Interface mutations in an antibody Fv designed against a deazaflavin-dependent oxidoreductase

Target, a nitroreductase-family enzyme from Actinomycetes: MDERIVRNQAVIEEFRANGGVVGGAYEGRDLLLLHHQGARTGASHISPLCYLPAGEALVVVAANGGRPNHPGWYHNLVARPEVEVEVGADRRSATARIAQGTERDALVQRFHQETPFFTRFADAAGREIPVVVIEPR

Starting Fv: VH: EVQLQQFGAELVKPGASVKISCKASGYDIILYPMDWVKQSHGKSLEWIGDIFLFFDHTVYNQKFKGKATLTVDKSSSTAYMELRSLTSEDTAIYYCARGNLYSLDHWGQGTSVTVSS VL: DIVMTQSPSSLSVSAGEKVTMSCKSSQSLLAERKKISFLAWYQQKPGQPPKLLISGASTRASGVPDRFTGSGSGTDFTLTISSVQAEDLAVYYCQNMSRVPLTFGAGTKLELK

Predicted complex (target, then binder):
Amino acid sequence: MDERIVRNQAVIEEFRANGGVVGGAYEGRDLLLLHHQGARTGASHISPLCYLPAGEALVVVAANGGRPNHPGWYHNLVARPEVEVEVGADRRSATARIAQGTERDALVQRFHQETPFFTRFADAAGREIPVVVIEPR
Amino acid sequence: EVQLQQFGAELVKPGASVKISCKASGYDIILYPMDWVKQSHGKSLEWIGDIFLFFDHTVYNQKFKGKATLTVDKSSSTAYMELRSLTSEDTAIYYCARGNLYSLDHWGQGTSVTVSS
Amino acid sequence: DIVMTQSPSSLSVSAGEKVTMSCKSSQSLLAERKKISFLAWYQQKPGQPPKLLISGASTRASGVPDRFTGSGSGTDFTLTISSVQAEDLAVYYCQNMSRVPLTFGAGTKLELK
């Protein structure tokens, strides 16, 4: 049994059933569902991600659980930045961009302050963690 | 009825390694991080790190990188910490504790590790 | 690293007295959007593991008596015991839950006269 597939499915189901709220390991966290396409295959994927709102934008970090490589969804967004996200009960078209320089540094500081959970991932990765700004389209 | 069971004492020689256990019951060990904390006699508490299987990550206090290794056996609901290259500075009580976003909400009884020369 | 500074290092009081103790962090522990400070307080009685008293700076853990009150926000936090009981003899620790390493203060030892 592939426990990762089962967990991901269960998170998506709970998200949709409860207006974007998921308990357990996500308790107390703001969650979105990122709809993205494989860079090579074009296959559709849904990834649950914790986010920080910034005005009308949604900010996510590519921490990959603290692993040294960037997550697959990050690579997919670089290749195909036009995506859809589910937030609460809403589904939105959006465009992803990679924050750079002083903007990236400011957003990382906000993440550390507002979402302590992500501090743990960033410190473990040993690399500069990409920050992705998801803007409404 | 969350319980974290640790066993009493380990007497070890300098340079050796020790692996101490923390058996979790009353909850699914995957869904919460397991934190480890050192308390030397007469000194404060030091956070060692945590392991959170749901997100497949382990984080160490930089002071303990290379000293401590954290693992979890899901099938037995048991967390482990291995301490290597032991010196007298490693003599302490070591606690496991269940973490969440806000606190370490349940603690084991501690395992006393004594490194004798 | 966030430095957690507790004061005083020890207190000696009579049963029934009100006690306050301080915890200060070198950086803000406040999440502005959710208005929660990521600070925890623990009680450690002699020969026992620490026990959670307060999470989020002010939320009592289950089973903790009403005489224990956490207050403060940002960088300055206070634990108050409104009427000290004999069983409150312990060392009290605060802990940063905001950023790794999740550092503890040095503790405030409460002794009864």
């Amino acid at each position: 049994m592939d426990e990762r597939i089962v967990r991901n499915q269960a998170v998506i189901e709970e998200f949709r059933a409860n207006g974007g709220v998921v308990g357990g390991a996500y308790e107390g966290r703001d969650l979105l569902l990122l709809h993205h396409q494989g860079a090579r295959t074009g296959a559709s994927h849904i990834s649950p991600l914790c986010y920080l709102p910034a005005g009308e934008a949604l900010v996510v970090v590519a921490a990959n659980g603290g692993r040294p490589n960037h997550p697959g969804w990050y690579h997919n967004l670089v290749a195909r930045p036009e995506v859809e996200v589910e937030v609460g009960a809403d589904r939105r078209s959006a465009t992803a961009r990679i924050a750079q320089g002083t903007e990236r540094d400011a957003l990382v500081q906000r993440f550390h302050q507002e979402t302590p959970f992500f501090t743990r991932f960033a410190d473990a990765a040993g690399r500069e963690i990409p920050v992705v700004v998801i803007e409404p389209r | 009825e969350v319980q974290l069971q640790q066993f009493g004492a380990e007497l070890v020689k300098p340079g050796a390694s020790v692996k101490i256990s923390c058996k979790a019951s009353g909850y699914d060990i995957i869904l919460y991080p397991m934190d480890w904390v050192k308390q030397s006699h007469g000194k404060s508490l030091e956070w060692i790190g945590d392991i959170f299987l749901f997100f497949d990550h382990t984080v160490y206090n930089q002071k303990f990188k290379g000293k401590a290794t954290l693992t979890v056996d899901k099938s037995s609901s048991t967390a482990y910490m291995e301490l290597r290259s032991l010196t007298s500075e490693d003599t302490a009580i070591y606690y496991c504790a269940r973490g969440n976003l806000y606190s370490l909400d349940h603690w084991g009884q501690g395992t006393s590790v004594t490194v004798s020369s | 690293d966030i430095v957690m500074t507790q004061s005083p290092s020890s207190l000696s009081v009579s049963a029934g007295e009100k006690v306050t103790m301080s915890c200060k962090s070198s950086q803000s522990l406040l999440a502005e959007r959710k208005k929660i400070s990521f600070l925890a307080w623990y009680q450690q009685k002699p020969g026992q593991p620490p026990k959670l008293l307060i999470s989020g700076a002010s939320t009592r853990a289950s089973g903790v008596p009403d005489r224990f009150t956490g207050s403060g926000s940002g960088t300055d936090f206070t634990l108050t015991i409104s009427s000290v009981q004999a069983e409150d003899l312990a060392v009290y620790y605060c802990q940063n839950m905001s950023r790794v390493p999740l550092t503890f203060g040095a503790g405030t030892k409460l002794e009864l006269k």

The site comprised a helix bearing Glu3 and Arg7, loops at Gly24 to Asp30 and Gly65, strand residues Leu52 and Pro53, and a helical stretch from His112 to Ala124. Initially, the second VH hypervariable loop covered Ala25, Tyr26, Phe117 and Phe121, while the first VL loop reached Asp30 and Glu114. All structures and binding effects were predicted and may be mistaken.

Numbering is sequential along each chain; binder residues are marked VH or VL, and unmarked residues are the target's. Each variant was made from and compared with the parent sequence, the best design so far.

The variant with VH phenylalanine 54 to proline and VL arginine 99 to tyrosine showed greatly reduced predicted binding. VH Phe54 had rested against Arg7, Ala25 and Tyr26, and VL Arg99 against His112 and Thr119. The variant could not be placed reliably, leaving ring loss or loop distortion by proline as possibilities only.

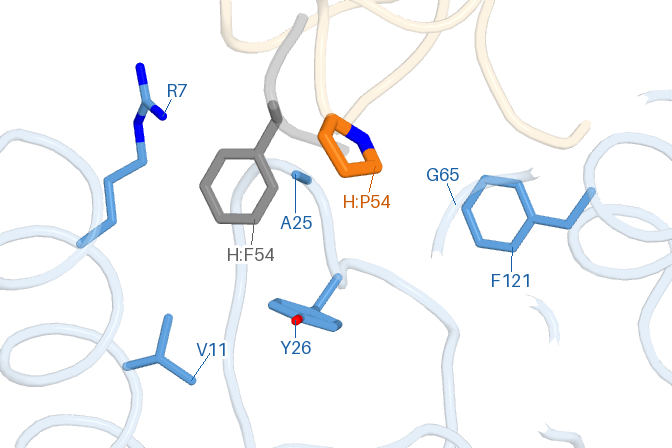
VH Phe54 to proline, overlaid on the earlier pose near Arg7, Ala25 and Tyr26, with the old side chain gray, the new orange and target residues blue. Throughout, dashed lines are the polar contacts of just the one model drawn; some don't hold up in repeat predictions, and the text doesn't count them.

Versus the parent sequence, VH phenylalanine 55 to aspartate with VL phenylalanine 38 to leucine was predicted to bind far worse. VH Phe55 had contacted Ala25, Tyr26, Phe117 and Phe121, and VL Phe38 had covered Pro116. No dependable pose emerged, but a carboxylate probably suited that nonpolar patch poorly.

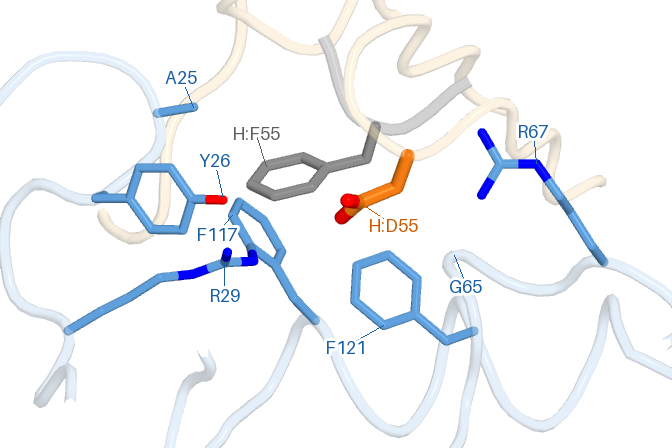
VH Phe55 to aspartate near Tyr26, Phe117 and Phe121.

The variant with VH histidine 57 to tryptophan and VL arginine 99 to glutamine was expected to bind about as well as the parent sequence, which was retained. VH Trp57 kept Phe121 and exchanged Gly65 for Phe117 and Arg120, while VL Gln99 left His112 and only grazed Thr119. Gain and loss may have cancelled.

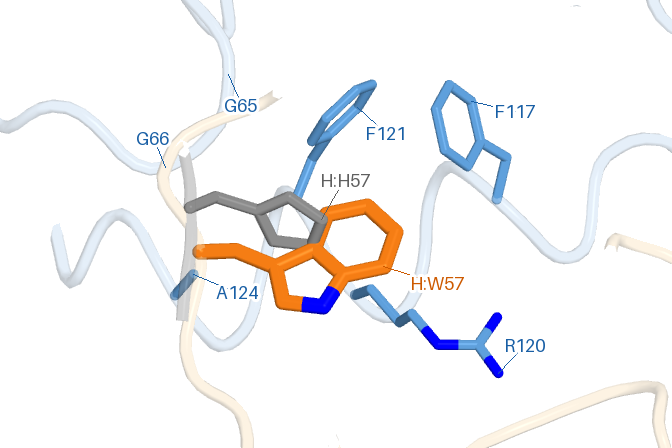
VH His57 to tryptophan near Phe117, Arg120 and Phe121.

Taken together, VH aspartate 50 to histidine and VH phenylalanine 54 to leucine appeared to strongly disfavor modelled binding. VH His50 lost the salt bridge to Arg120. VH Leu54 kept Arg7 and Tyr26, but both it and VH Phe55 lost Ala25. New contacts with Arg7 and Gly24 apparently could not compensate.

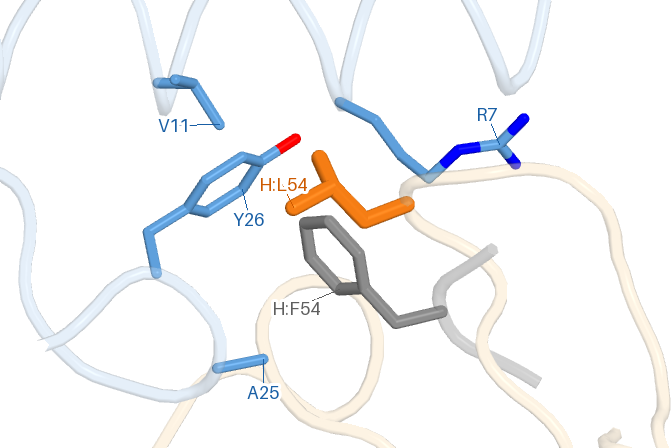
VH Phe54 to leucine near Arg7, Ala25 and Tyr26.

Carrying VH leucine 31 to glutamine and VH histidine 57 to threonine, the binder formed a stronger predicted interaction and became the parent sequence. VH Leu31 had merely brushed Ala25, whereas VH Gln31 hydrogen-bonded to its backbone through both main chain and side chain. VH Thr57 preserved the Gly65 and Phe121 contacts. An amide plausibly suited the exposed loop backbone, although neither mutation was tested alone.

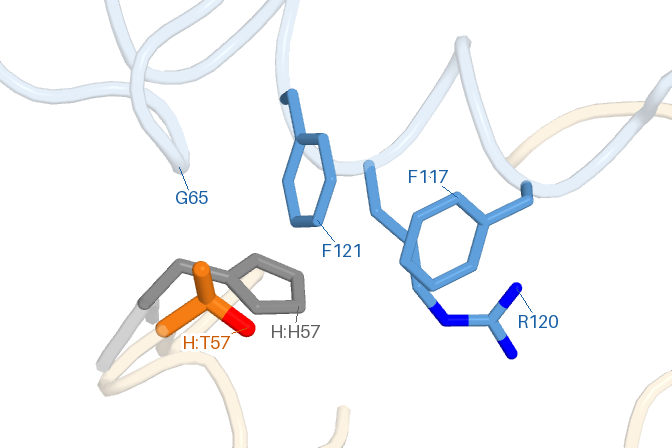
VH His57 to threonine near Gly65 and Phe121.

The variant with VL leucine 30 to proline and VL arginine 99 to tyrosine showed reduced predicted binding. VL Pro30 touched Gln113 without the former backbone hydrogen bond, and VL residues 31 to 33 lost packing or backbone bonds to Glu114. VL Tyr99, like the arginine, made only marginal contact. Proline, rigid and lacking an amide hydrogen, may have reshaped the loop.

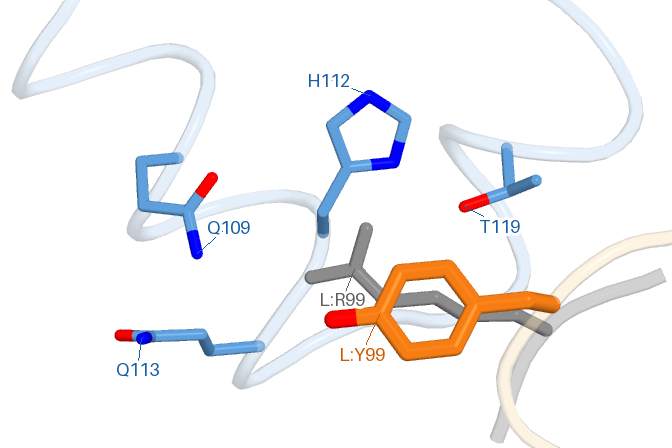
VL Arg99 to tyrosine near His112, Gln113 and Thr119.

Versus the parent sequence, VH tyrosine 32 to histidine with VH leucine 53 to tyrosine was predicted to bind better, and both were carried forward. VH His32 gave up a faint contact with Glu27, and VH Tyr53 skimmed Glu3 in addition to Arg7. Elsewhere, VH Leu101 gained Phe117. These small changes did not clearly explain the improvement.

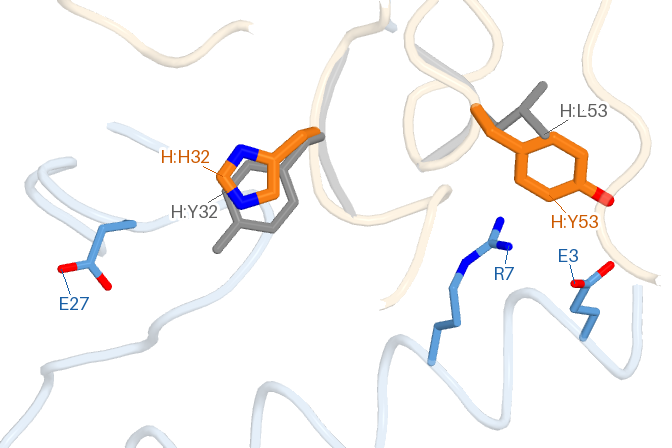
VH Leu53 to tyrosine and VH Tyr32 to histidine near Glu3, Arg7 and Glu27.

The variant with VH phenylalanine 52 to leucine and VH phenylalanine 54 to alanine was expected to bind much more weakly. VH Leu52 still met Ala25 and Phe117, but VH Ala54 offered only a backbone hydrogen bond to Arg7. A methyl group presumably could not replace the ring's packing across Arg7, Ala25 and Tyr26.

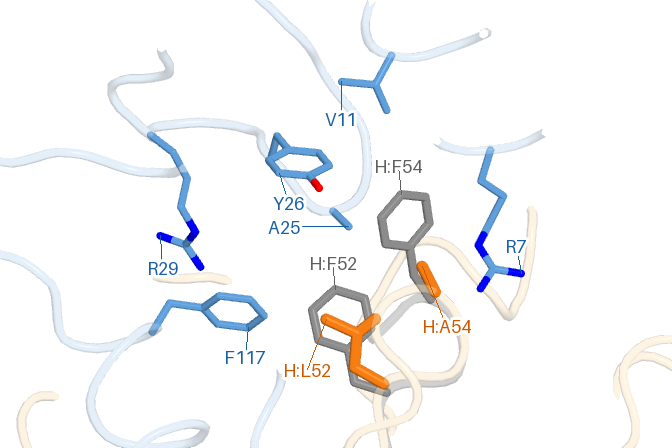
VH Phe54 to alanine and VH Phe52 to leucine near Arg7, Ala25, Tyr26 and Phe117.

As a pair, VH tyrosine 53 to phenylalanine and VH phenylalanine 55 to valine appeared to strongly disfavor computed binding. VH Phe53 made no lasting contact. VH Val55 kept Phe121 and reached Gly65 but lost Ala25, Tyr26 and a backbone bond to Arg67. VH Phe52 also moved from Ala25 toward Arg120 and Phe121, suggesting a loosened hold on the Ala25 loop.

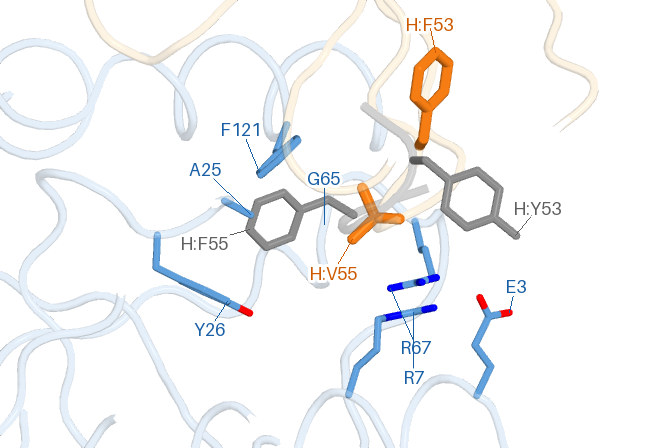
VH Phe55 to valine and VH Tyr53 to phenylalanine near Arg7, Ala25, Tyr26 and Phe121.

Carrying VH threonine 57 to leucine and VL serine 98 to tyrosine, the binder formed a stronger modelled interaction and became the parent sequence. VH Leu57 extended its contact from Phe121 to Phe117 and Arg120. Where VL Ser98 had scarcely reached the target, VL Tyr98 lay against Gln113 and Pro116 and hydrogen-bonded to the Gln113 backbone. Both larger side chains probably filled unused space.

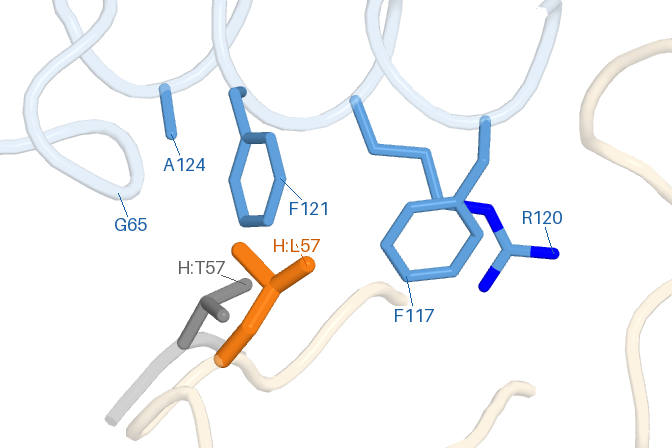
VH Thr57 to leucine near Phe117, Arg120 and Phe121.

The variant with VH phenylalanine 54 to methionine and VL arginine 33 to alanine showed sharply reduced predicted binding. VH Met54 lost Tyr26 and the backbone bond to Arg7. VL Ala33 retained Glu114 but gave up Pro53 and the Asp30 salt bridge. Either loss could have been responsible.

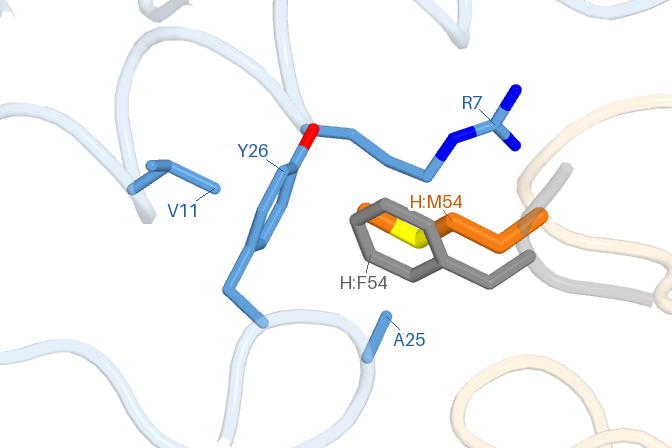
VH Phe54 to methionine near Arg7, Ala25 and Tyr26.

Versus the parent sequence, VL lysine 34 to arginine with VL valine 100 to arginine was computed to bind far worse. VL Arg34 reproduced the lysine's bonds to Gly28 and Asp30. VL Arg100, however, brought a positive charge against Arg120 where valine had been neutral, making repulsion the likelier cause.

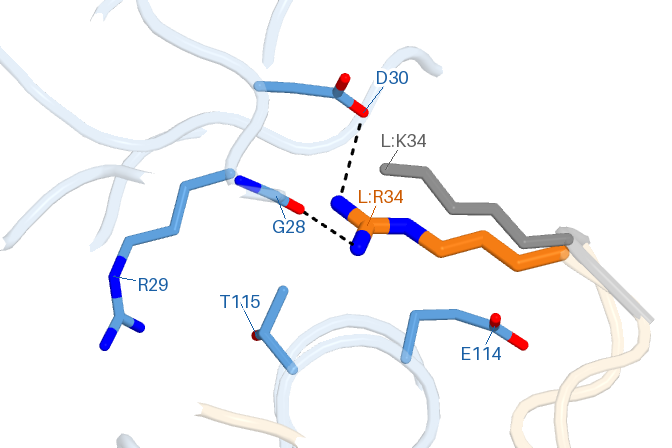
VL Lys34 to arginine near Gly28 and Asp30.

The variant with VH glutamine 31 to tryptophan and VL glutamate 32 to lysine was expected to bind more weakly. VH Trp31 covered Gly24 and Ala25 and kept the main-chain bond, but lost the side-chain hydrogen bond to Ala25. VL Lys32 maintained the backbone bond to Glu114. The missing amide may have mattered, as may the charge reversal.

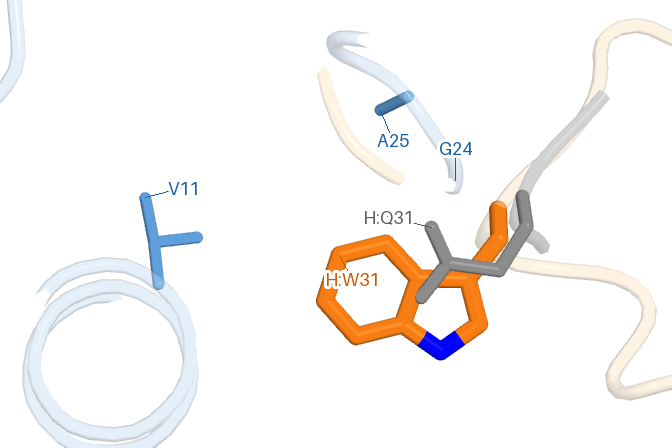
VH Gln31 to tryptophan near Gly24 and Ala25.

Taken together, VL alanine 31 to serine and VL arginine 33 to tyrosine appeared roughly neutral for predicted binding and were not adopted. VL Ser31 added hydrogen bonds to Glu114, and VL Tyr33 hydrogen-bonded to Asp30 and reached Leu52. These gains may have offset the loss of the Asp30 salt bridges from VL Arg33 and VL Lys34.

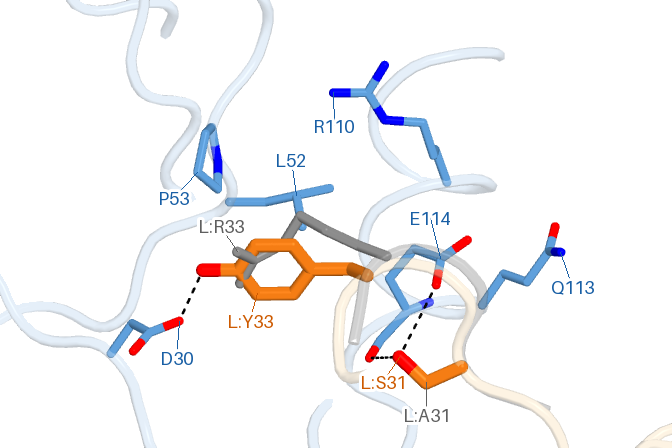
VL Arg33 to tyrosine and VL Ala31 to serine near Asp30, Leu52, Pro53 and Glu114.

Carrying VH phenylalanine 54 to isoleucine and VH phenylalanine 55 to tyrosine, the binder formed a weaker predicted interaction. VH Ile54 met only Arg7, and VH Tyr55 lay against Gly65 and Phe121, so neither reached Ala25 or Tyr26. VH Leu57 and VH Val59 also lost Arg120. Side-chain shape seemed to matter here beyond hydrophobicity.

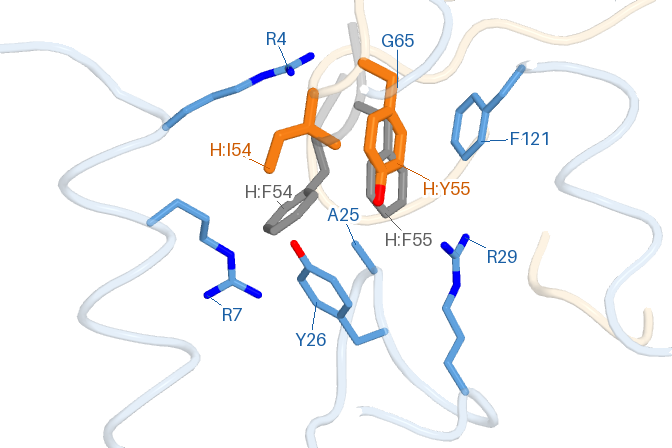
VH Phe55 to tyrosine and VH Phe54 to isoleucine near Arg7, Ala25, Tyr26 and Phe121.

The variant with VH tyrosine 53 to phenylalanine and VL phenylalanine 38 to leucine showed greatly reduced computed binding. Their respective contacts with Arg7 and Pro116 became marginal, while VL Ala31 lost its packing against Glu114 and VL Tyr98 against Gln113. The VL ring may have supported its neighbors, and the hydroxyl may have helped seat VH Tyr53.

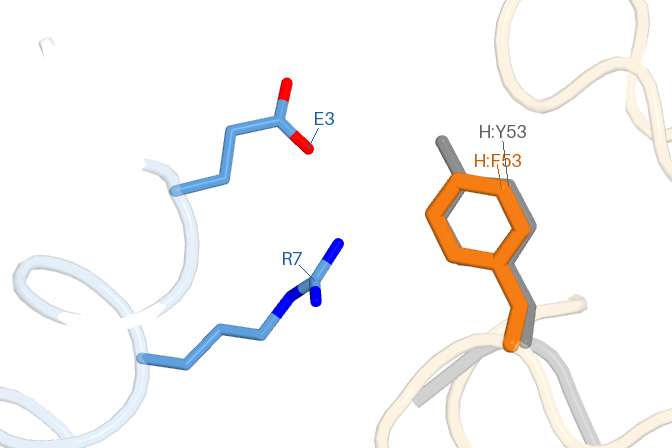
VH Tyr53 to phenylalanine near Glu3 and Arg7.

The best design combined VH Gln31, VH His32, VH Tyr53, VH Leu57 and VL Tyr98, and was predicted to bind far better than the starting Fv.

Final Fv: VH: EVQLQQFGAELVKPGASVKISCKASGYDIIQHPMDWVKQSHGKSLEWIGDIFYFFDLTVYNQKFKGKATLTVDKSSSTAYMELRSLTSEDTAIYYCARGNLYSLDHWGQGTSVTVSS VL: DIVMTQSPSSLSVSAGEKVTMSCKSSQSLLAERKKISFLAWYQQKPGQPPKLLISGASTRASGVPDRFTGSGSGTDFTLTISSVQAEDLAVYYCQNMYRVPLTFGAGTKLELK

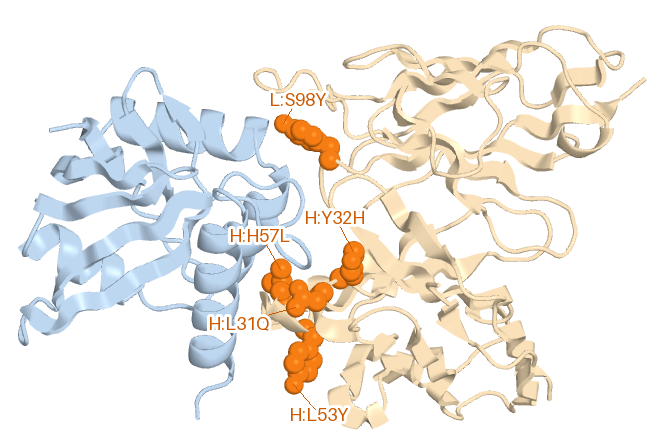
The final complex, with the target pale blue, the binder pale orange and side chains that differ from the start as orange spheres.

Because mutations came in pairs, preferences at single positions remained inferences. The predictions favored phenylalanine at VH 54 and VH 55 over Ala25 and Tyr26, since every variant replacing either fared worse. Around this core they favored a hydrogen-bonding amide at VH 31 for the Ala25 backbone, tyrosine at VH 53 beside Arg7, leucine at VH 57 against Phe117 and Phe121, and aromatic rings at VL 38 and VL 98 on Pro116.

They also favored complementary charge, with aspartate at VH 50 facing Arg120 and basic residues at VL 33 and VL 34 facing Asp30, although a hydrogen-bonding alternative was tolerated at the latter site. They argued against proline at VH 54 or VL 30, smaller or charged replacements for the core rings, and a positive charge at VL 100 beside Arg120.